# Antibody Fv design against a Planctomycetota Ig-like protein

The target is a bacterial Ig-like domain-containing protein from Planctomycetota, possibly just one domain of it.

Target sequence: MEFPNLLDPVDDLPPATVITHVQNLGEGKVLVRGSTCDGGTVRKVLVNGQQALALTDNFAQWQVTLTGVPTGTLKLTAHAEDAAGNVEKRPHTLTVPVRR

Starting Fv, numbered sequentially along each chain: VH: DVQLQESGPSLVKPSQTLSLTCSVTGDVKSVYMLSWIRKFPGNRLEYMGYVDFDDFTYYNPSLKSRISITRDTSKNQYYLDLNSVTTEDTATYYCANELLEYWGQGTLVTVSA VL: DIVLTQSPATLSVTPGNSVSLSCRASQSIDKQLHWYQQKSHESPRLLIKFASTLESGIPSRFSGSGSGTDFTLSINSVETEDFGMYFCQQALKLPLTFGGGTKLEIK

Co-folded model of the target and the binder:
Amino acid sequence: MEFPNLLDPVDDLPPATVITHVQNLGEGKVLVRGSTCDGGTVRKVLVNGQQALALTDNFAQWQVTLTGVPTGTLKLTAHAEDAAGNVEKRPHTLTVPVRR
Amino acid sequence: DVQLQESGPSLVKPSQTLSLTCSVTGDVKSVYMLSWIRKFPGNRLEYMGYVDFDDFTYYNPSLKSRISITRDTSKNQYYLDLNSVTTEDTATYYCANELLEYWGQGTLVTVSA
Amino acid sequence: DIVLTQSPATLSVTPGNSVSLSCRASQSIDKQLHWYQQKSHESPRLLIKFASTLESGIPSRFSGSGSGTDFTLSINSVETEDFGMYFCQQALKLPLTFGGGTKLEIK
Repeated sequence: MEFPNLLDPVDDLPPATVITHVQNLGEGKVLVRGSTCDGGTVRKVLVNGQQALALTDNFAQWQVTLTGVPTGTLKLTAHAEDAAGNVEKRPHTLTVPVRR
Repeated sequence: DVQLQESGPSLVKPSQTLSLTCSVTGDVKSVYMLSWIRKFPGNRLEYMGYVDFDDFTYYNPSLKSRISITRDTSKNQYYLDLNSVTTEDTATYYCANELLEYWGQGTLVTVSA
Repeated sequence: DIVLTQSPATLSVTPGNSVSLSCRASQSIDKQLHWYQQKSHESPRLLIKFASTLESGIPSRFSGSGSGTDFTLSINSVETEDFGMYFCQQALKLPLTFGGGTKLEIK
């Protein structure tokens, strides 16, 4: 296993995205918030294929409202893509219940 | 569905604070983020900021520290305060929900000496 | 801030004809673009979201296309109720920004 040197450029690493908040808003809407860390420019963040709004620069904080979500079990998959074309290899995935 | 309605004074003097209220009726629980947008003479639209259900706010840097957006959930009301206004703040002010799907009817505010 | 440039500023059309309205972004916004209609003395009405998805209740004669920096709103067979202002809006990042508008008027 190899760890990057603190003095090395970190722009050769893919972005790292985590879901930090999930809120059922009712009527098939689910709010998803998260954070993304990247040494380079983040171009977009996707949650279940839907693009998120950047709340702060470089998608450090973001949110998206999913619509048309049926009741039951919802699998959320979030990932980021940077300007160099790096795509997160291990998207953050979690499963939440969606109740009425 | 949800209805949004702006209210407040139509005339404000320069250097004063412009204060507006957005009242939400109907499906009030469906409003999780309330945005303020204004339309200047000449049809230029400007996004001013929002307050969300956790009381987090965003303010357009163009308004710097002049803007404050707050809410009172017991009244289903949201408030816009814009300090130190000039004639350049003359505009029609709108409130809208999180996806800018539902807009109020707008209220024209004129800033004049 | 992301600048949206709409053209033309004014478009005159005879009802029954088709038109296209242009919106160009200062940087790529992928498909994060919405279109609004605003008639005199009314609030904006959402027509198209995410460049091409028709909002519920909007007539099918409206359609949107584009990705990246160049976007088009098309109206097939313009009806008299379609006259008014049209705005594009980017939804990639804050602050949300709008184009300067295209006025659609009767020829």

All structures and binding effects here are model predictions, and experiments might show something different.

## Light-chain S28→Y

Light-chain S28→Y is predicted to bind about as well as the starting design, which remains the baseline. The serine, in CDR-L1, only grazes target R43, whereas the tyrosine rests against it. Aromatic rings often pair well with arginine, but this added contact brings no clear gain.

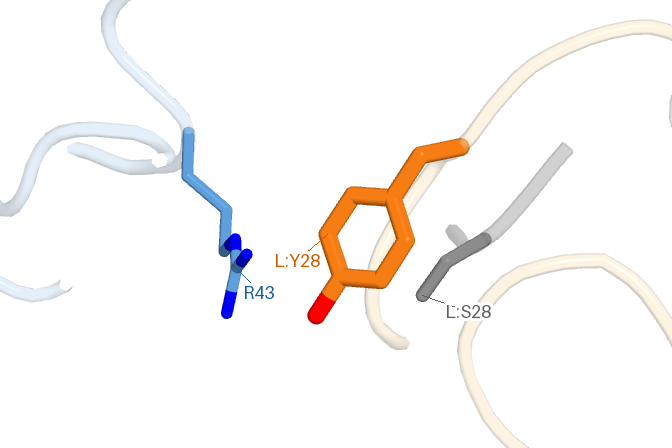
Light-chain S28→Y beside target R43, with the old side chain in gray, the new one in orange and the target in blue. Throughout, dashed lines are the polar contacts of just the one model drawn; the text goes by what most predictions agree on, which may be fewer bonds.

## Heavy-chain Y32→W

The heavy-chain Y32→W swap is predicted to destabilize the complex and is dropped. In CDR-H1, the tyrosine lies against target L25 and hydrogen-bonds to its backbone. Tryptophan is larger and lacks the hydroxyl, so it may fit this strand poorly. The mutant cannot be placed reliably on the target, which leaves that explanation untested.

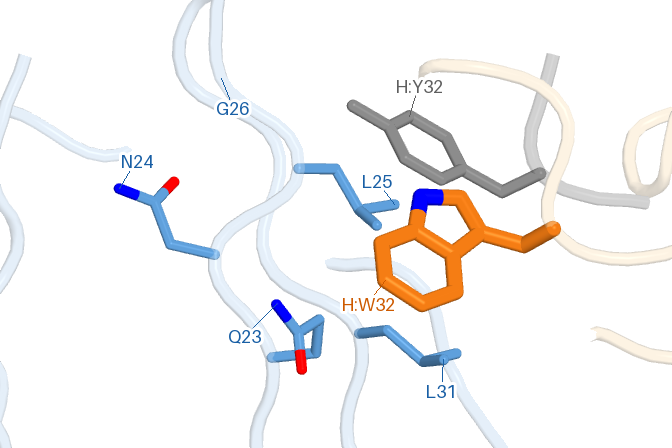
Heavy-chain Y32→W with target Q23, N24, L25, G26 and L31.

## Heavy-chain D27→Q and Y32→L

Together, heavy-chain D27→Q and Y32→L are computed to be unfavorable, so the baseline stands. The first swap removes a CDR-H1 negative charge that sits close to target E27, which in principle should ease repulsion. The second keeps a hydrophobic side chain but gives up the hydrogen bond to the backbone of target L25. The mutant's position is too uncertain to show new contacts, and neither swap can be blamed individually.

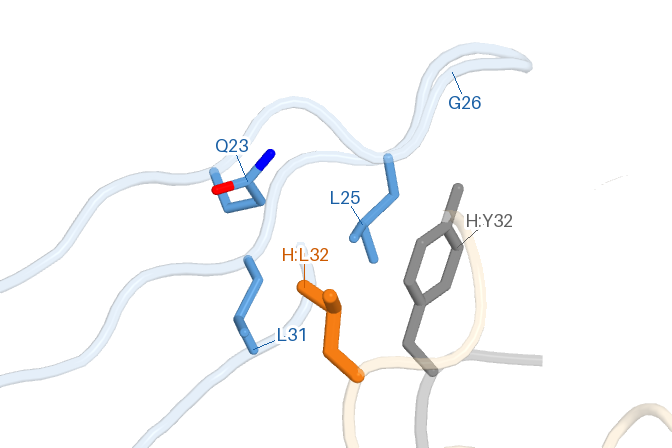
Heavy-chain Y32→L with target Q23, L25, G26 and L31.

## Light-chain K93→W

With light-chain K93→W, the Fv is predicted to bind far worse, and the lysine stays. This CDR-L3 residue only brushes target L53 and A54, so its own contacts do not explain so large a loss. Its neighbors do more: light-chain L92 makes a backbone hydrogen bond with target A54, and light-chain L94 leans on target L55. A bulky indole between them may disturb the loop, though the mutant has no dependable placement to confirm it.

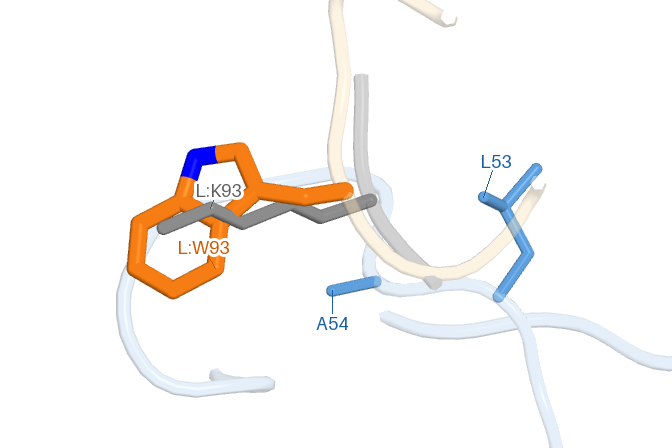
Light-chain K93→W near target L53 and A54, with the mutant overlaid on the baseline pose.

## Heavy-chain D27→L and Y32→Q

Heavy-chain D27→L with Y32→Q is computed to be roughly neutral and is not carried forward. The leucine replaces the like-charge pairing with a nonpolar contact against target E27. The glutamine loses the tyrosine's hydrogen bond to the backbone of target L25, but lies against both target L25 and L31. A gain at one site may offset a loss at the other. Either way, heavy-chain position 32 need not be aromatic in this combination.

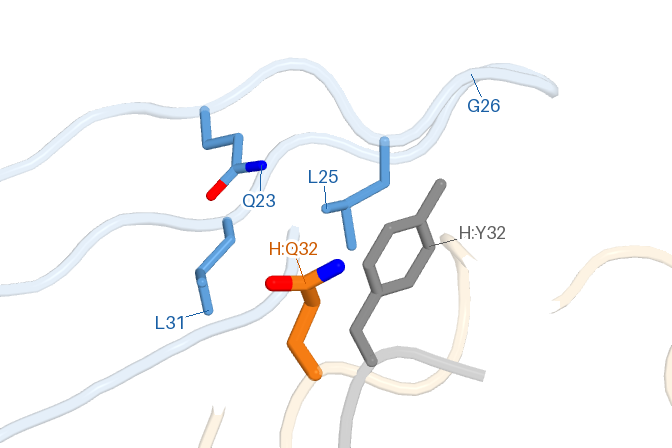
Heavy-chain Y32→Q with target Q23, L25, G26 and L31.

## Light-chain L92→K

Light-chain L92→K is predicted to destabilize the complex severely and is rejected. The CDR-L3 leucine forms a backbone-to-backbone hydrogen bond with target A54. Lysine could make the same bond, so the side chain is the likelier problem: it puts a positive charge near target R43 and the hydrophobic ring of target F59. This remains an inference, because no reliable binding arrangement emerges.

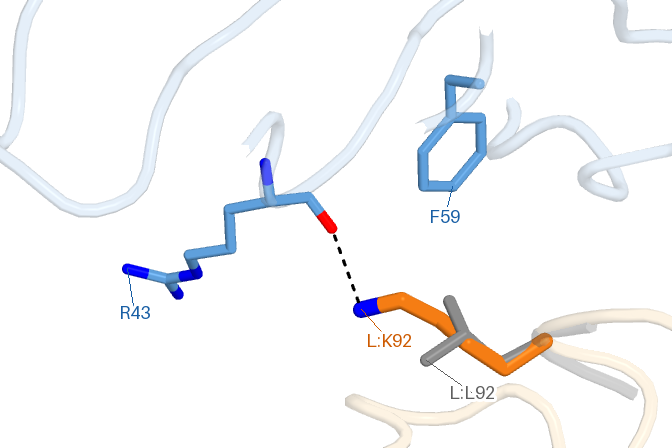
Light-chain L92→K with target R43 and F59.

## Heavy-chain F53→L and E98→D

The mutant carrying heavy-chain F53→L and E98→D is predicted to bind better and becomes the baseline. In CDR-H2, the phenylalanine presses against target Q23 and L31, while the leucine just reaches Q23. In CDR-H3, the glutamate's faint contacts with target K29 and T65 give way to equally faint ones between the aspartate and target L25, L31, Q63 and T65.

Neither new residue makes a strong contact, but heavy-chain Y32 now settles against target Q23. The smaller side chains may let the heavy chain seat more comfortably on these strands. The credit belongs to the pair, since neither swap is tested alone.

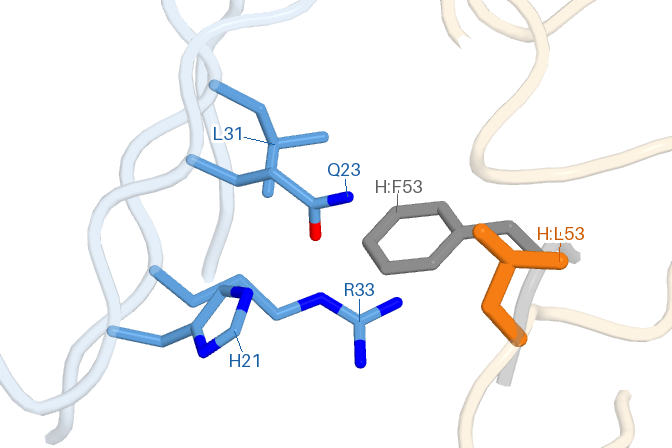
Heavy-chain F53→L with target H21, Q23, L31 and R33.

## Light-chain L94→R and L96→F

Combining light-chain L94→R with L96→F is computed to be strongly unfavorable, and both leucines are kept. Light-chain L94 nestles against target L53 and L55, and light-chain L96 lightly touches target L53. The swaps bring a charge and a larger ring to this meeting of leucines, and either could spoil the fit. Where the mutant would sit is unclear.

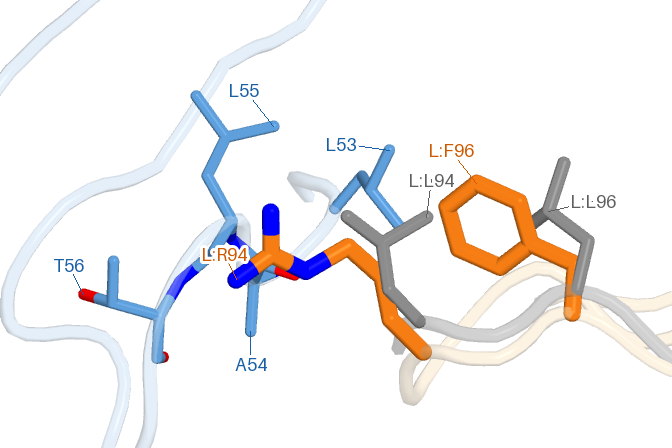
Light-chain L94→R and L96→F near target L53, A54, L55 and T56, with the mutant overlaid on the baseline pose.

## Light-chain K31→T

Light-chain K31→T is predicted to stabilize the complex and joins the baseline. The CDR-L1 lysine makes only glancing contact with target Q51, whereas the threonine hydrogen-bonds to it. A short, fairly rigid side chain with a hydroxyl appears to suit this polar loop residue better than a long, flexible one.

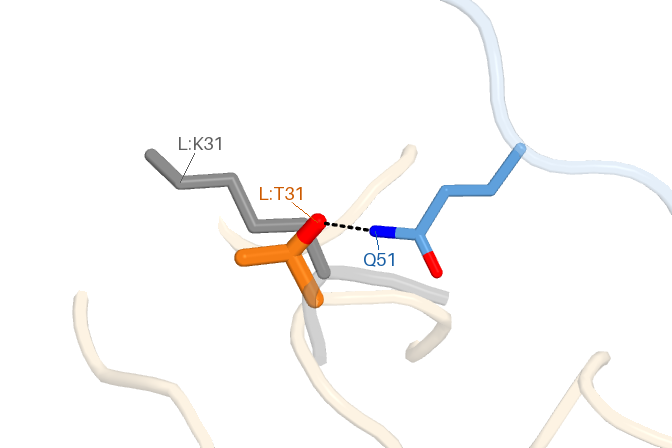
Light-chain K31→T beside target Q51.

## Heavy-chain M33→F

The Fv is predicted to bind worse with heavy-chain M33→F, so the methionine remains. It sits in CDR-H1 and skims target R33 and Q63, while the phenylalanine makes fuller contact with Q63. That extra contact does not explain the loss. Possibly a rigid ring adapts less well than methionine to these polar side chains.

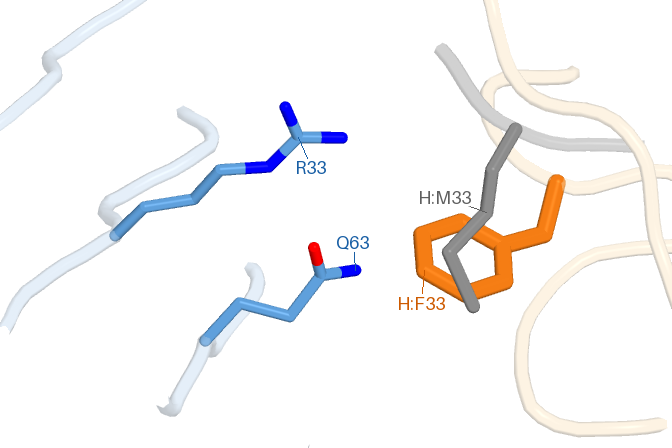
Heavy-chain M33→F with target R33 and Q63.

## Light-chain L94→R

On its own, light-chain L94→R is predicted to destabilize the complex greatly, leaving the baseline unchanged. The leucine at this stage lies against target L55 and shares a backbone hydrogen bond with target A54. The arginine mutant finds no well-defined position. This swap therefore suffices for a large predicted loss without light-chain L96→F, probably because a long, charged side chain cannot stand in for the leucine-to-leucine contact.

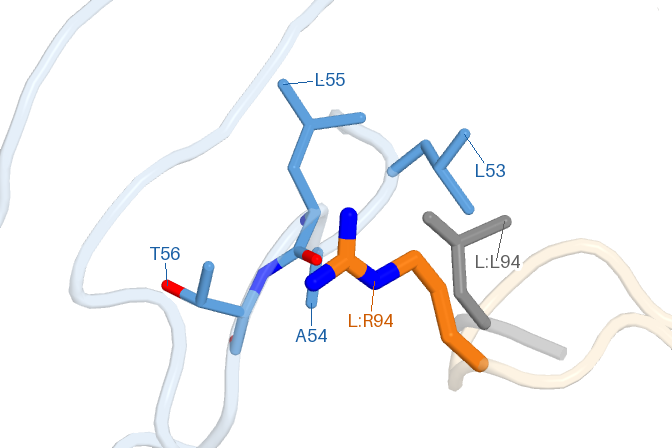
Light-chain L94→R near target L53, A54, L55 and T56, with the mutant overlaid on the baseline pose.

## Heavy-chain Y102→W

Heavy-chain Y102→W leaves predicted binding essentially unchanged and is not adopted. The CDR-H3 tyrosine has only marginal contact with target K29, and the tryptophan has no consistent contact with the target. In this baseline, there seems to be little at the position to lose.

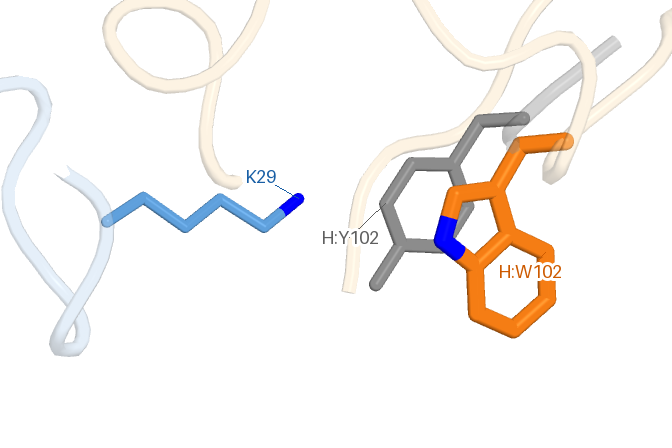
Heavy-chain Y102→W near target K29.

## Heavy-chain S30→L

Heavy-chain S30→L is computed to be favorable, and this mutant becomes the baseline. The CDR-H1 serine scarcely reaches target L25, while the leucine lies against both target L25 and E27. Its larger nonpolar side chain plausibly covers hydrophobic surface that the serine leaves exposed. Heavy-chain Y102 also gains a hydrogen bond to target E27, so some of the benefit may be indirect.

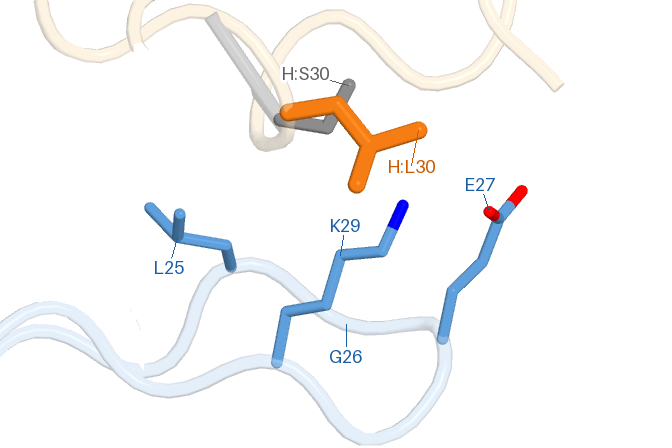
Heavy-chain S30→L with target L25, G26, E27 and K29.

## Light-chain Q32→N and L94→R

The pairing of light-chain Q32→N and L94→R is predicted to bind worse and is set aside. The CDR-L1 glutamine rests on target Q51 and hydrogen-bonds to the backbone of target A52, whereas the shorter asparagine bonds to the backbone of target R43. The arginine gives up the leucine's contacts with target A54 and L55 for a contact with target T56 and a backbone hydrogen bond to target D57.

The whole Fv shifts. Heavy-chain M33 and Y50 pick up target L55, and heavy-chain D98 bonds to target Q63, but heavy-chain D1 and L30 lose target E27. The new contacts apparently do not make up for the old ones.

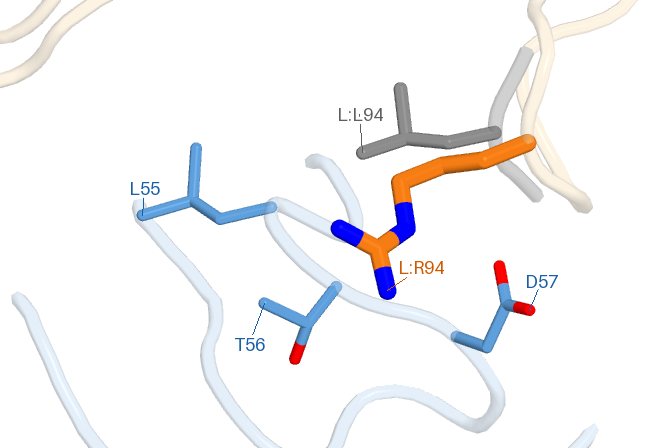
Light-chain L94→R near target L55, T56 and D57, with the baseline Fv overlaid on the new pose.

## Heavy-chain Y102→W with L30 present

In the baseline containing heavy-chain L30, heavy-chain Y102→W is computed to be unfavorable, and the tyrosine is retained. It now hydrogen-bonds to target E27, while the tryptophan merely grazes target K29. Heavy-chain Y32 also loses its contact with target H21. The same swap is neutral in the earlier baseline, which lacks the E27 bond, suggesting that the tyrosine matters once it has a partner.

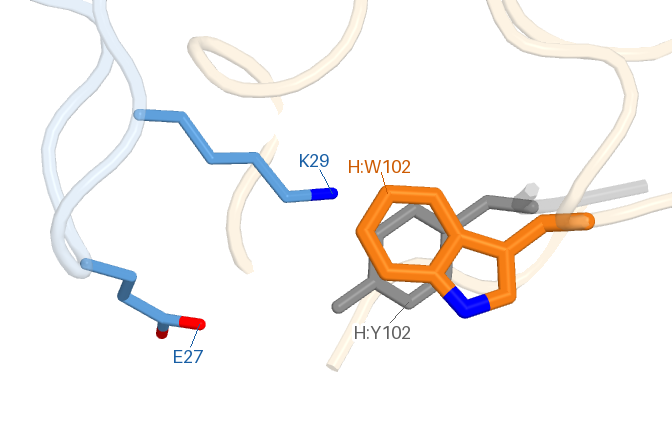
Heavy-chain Y102→W with target E27 and K29.

## Heavy-chain Y58→R and light-chain L94→R

Heavy-chain Y58→R with light-chain L94→R is predicted to destabilize the complex, and neither swap is kept. The CDR-H2 tyrosine has no lasting target contact, and its replacement only brushes target L55 and T56. The light-chain arginine hydrogen-bonds to the backbone of target L55, but loses the leucine's hydrophobic contact there and its bond with target A54.

The Fv shifts again. Heavy-chain Y32 gains contact with target L25, heavy-chain M33 with target L55, and light-chain D30 with target R43. Meanwhile, heavy-chain D1 leaves target E27 and heavy-chain K29 leaves target L25. As in the other shifted mutant, arginine at light-chain position 94 seems to be accommodated only in a less favorable arrangement.

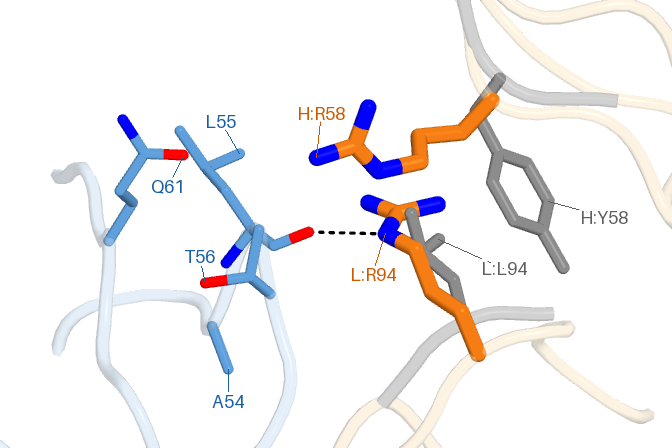
Light-chain L94→R and heavy-chain Y58→R near target A54, L55, T56 and Q61, with the baseline Fv overlaid on the new pose.

## Final design

The best design carries heavy-chain S30→L, F53→L and E98→D, plus light-chain K31→T. It is predicted to bind far better than the starting Fv, with moderate confidence in the modelled interface.

Final sequence: VH: DVQLQESGPSLVKPSQTLSLTCSVTGDVKLVYMLSWIRKFPGNRLEYMGYVDLDDFTYYNPSLKSRISITRDTSKNQYYLDLNSVTTEDTATYYCANDLLEYWGQGTLVTVSA VL: DIVLTQSPATLSVTPGNSVSLSCRASQSIDTQLHWYQQKSHESPRLLIKFASTLESGIPSRFSGSGSGTDFTLSINSVETEDFGMYFCQQALKLPLTFGGGTKLEIK

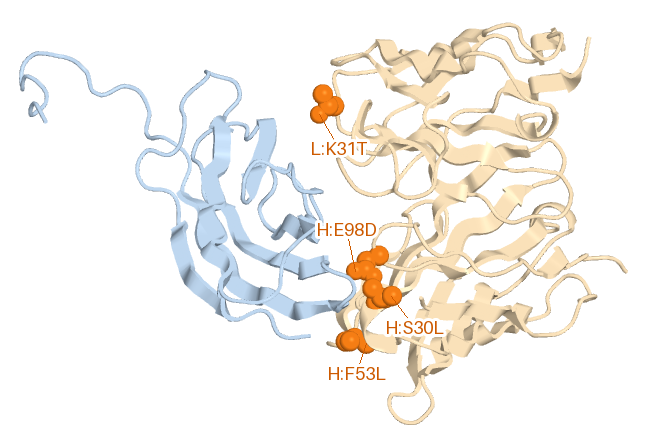
The final complex, with the target in pale blue, the Fv in pale orange and the side chains that differ from the start as orange spheres.

## What the predictions favor for this target

On the heavy-chain side, the predictions favor nonpolar cover for target L25, supplied by heavy-chain L30 and K29, and a tyrosine at heavy-chain 32 against target H21, Q23 and L31. Heavy-chain Y102 offers a hydrogen-bond donor to target E27. The smaller heavy-chain L53 and D98 are favored as a pair. Acidic heavy-chain D52 and E101 form salt bridges with target R33 and K29, respectively, though neither is varied here.

On the light-chain side, the target loop from Q50 to L55 takes polar partners at one end and hydrophobic ones at the other. Light-chain T31 and Q32 hydrogen-bond to target Q51 and A52, while nearby light-chain D30 pairs with target R43 and K44. Light-chain L92, L94 and L96 meet target F59, L55 and L53, respectively, and light-chain L92 and L94 also bond to the backbone of target A54.

The predictions argue most strongly against a positive charge at light-chain 92 or 94 and against tryptophan at light-chain 93. They also disfavor tryptophan at heavy-chain 32, phenylalanine at heavy-chain 33, and tryptophan at heavy-chain 102 once the tyrosine there reaches target E27. None of the mutants that introduce a larger aromatic side chain is predicted to bind better, even when the ring adds contact.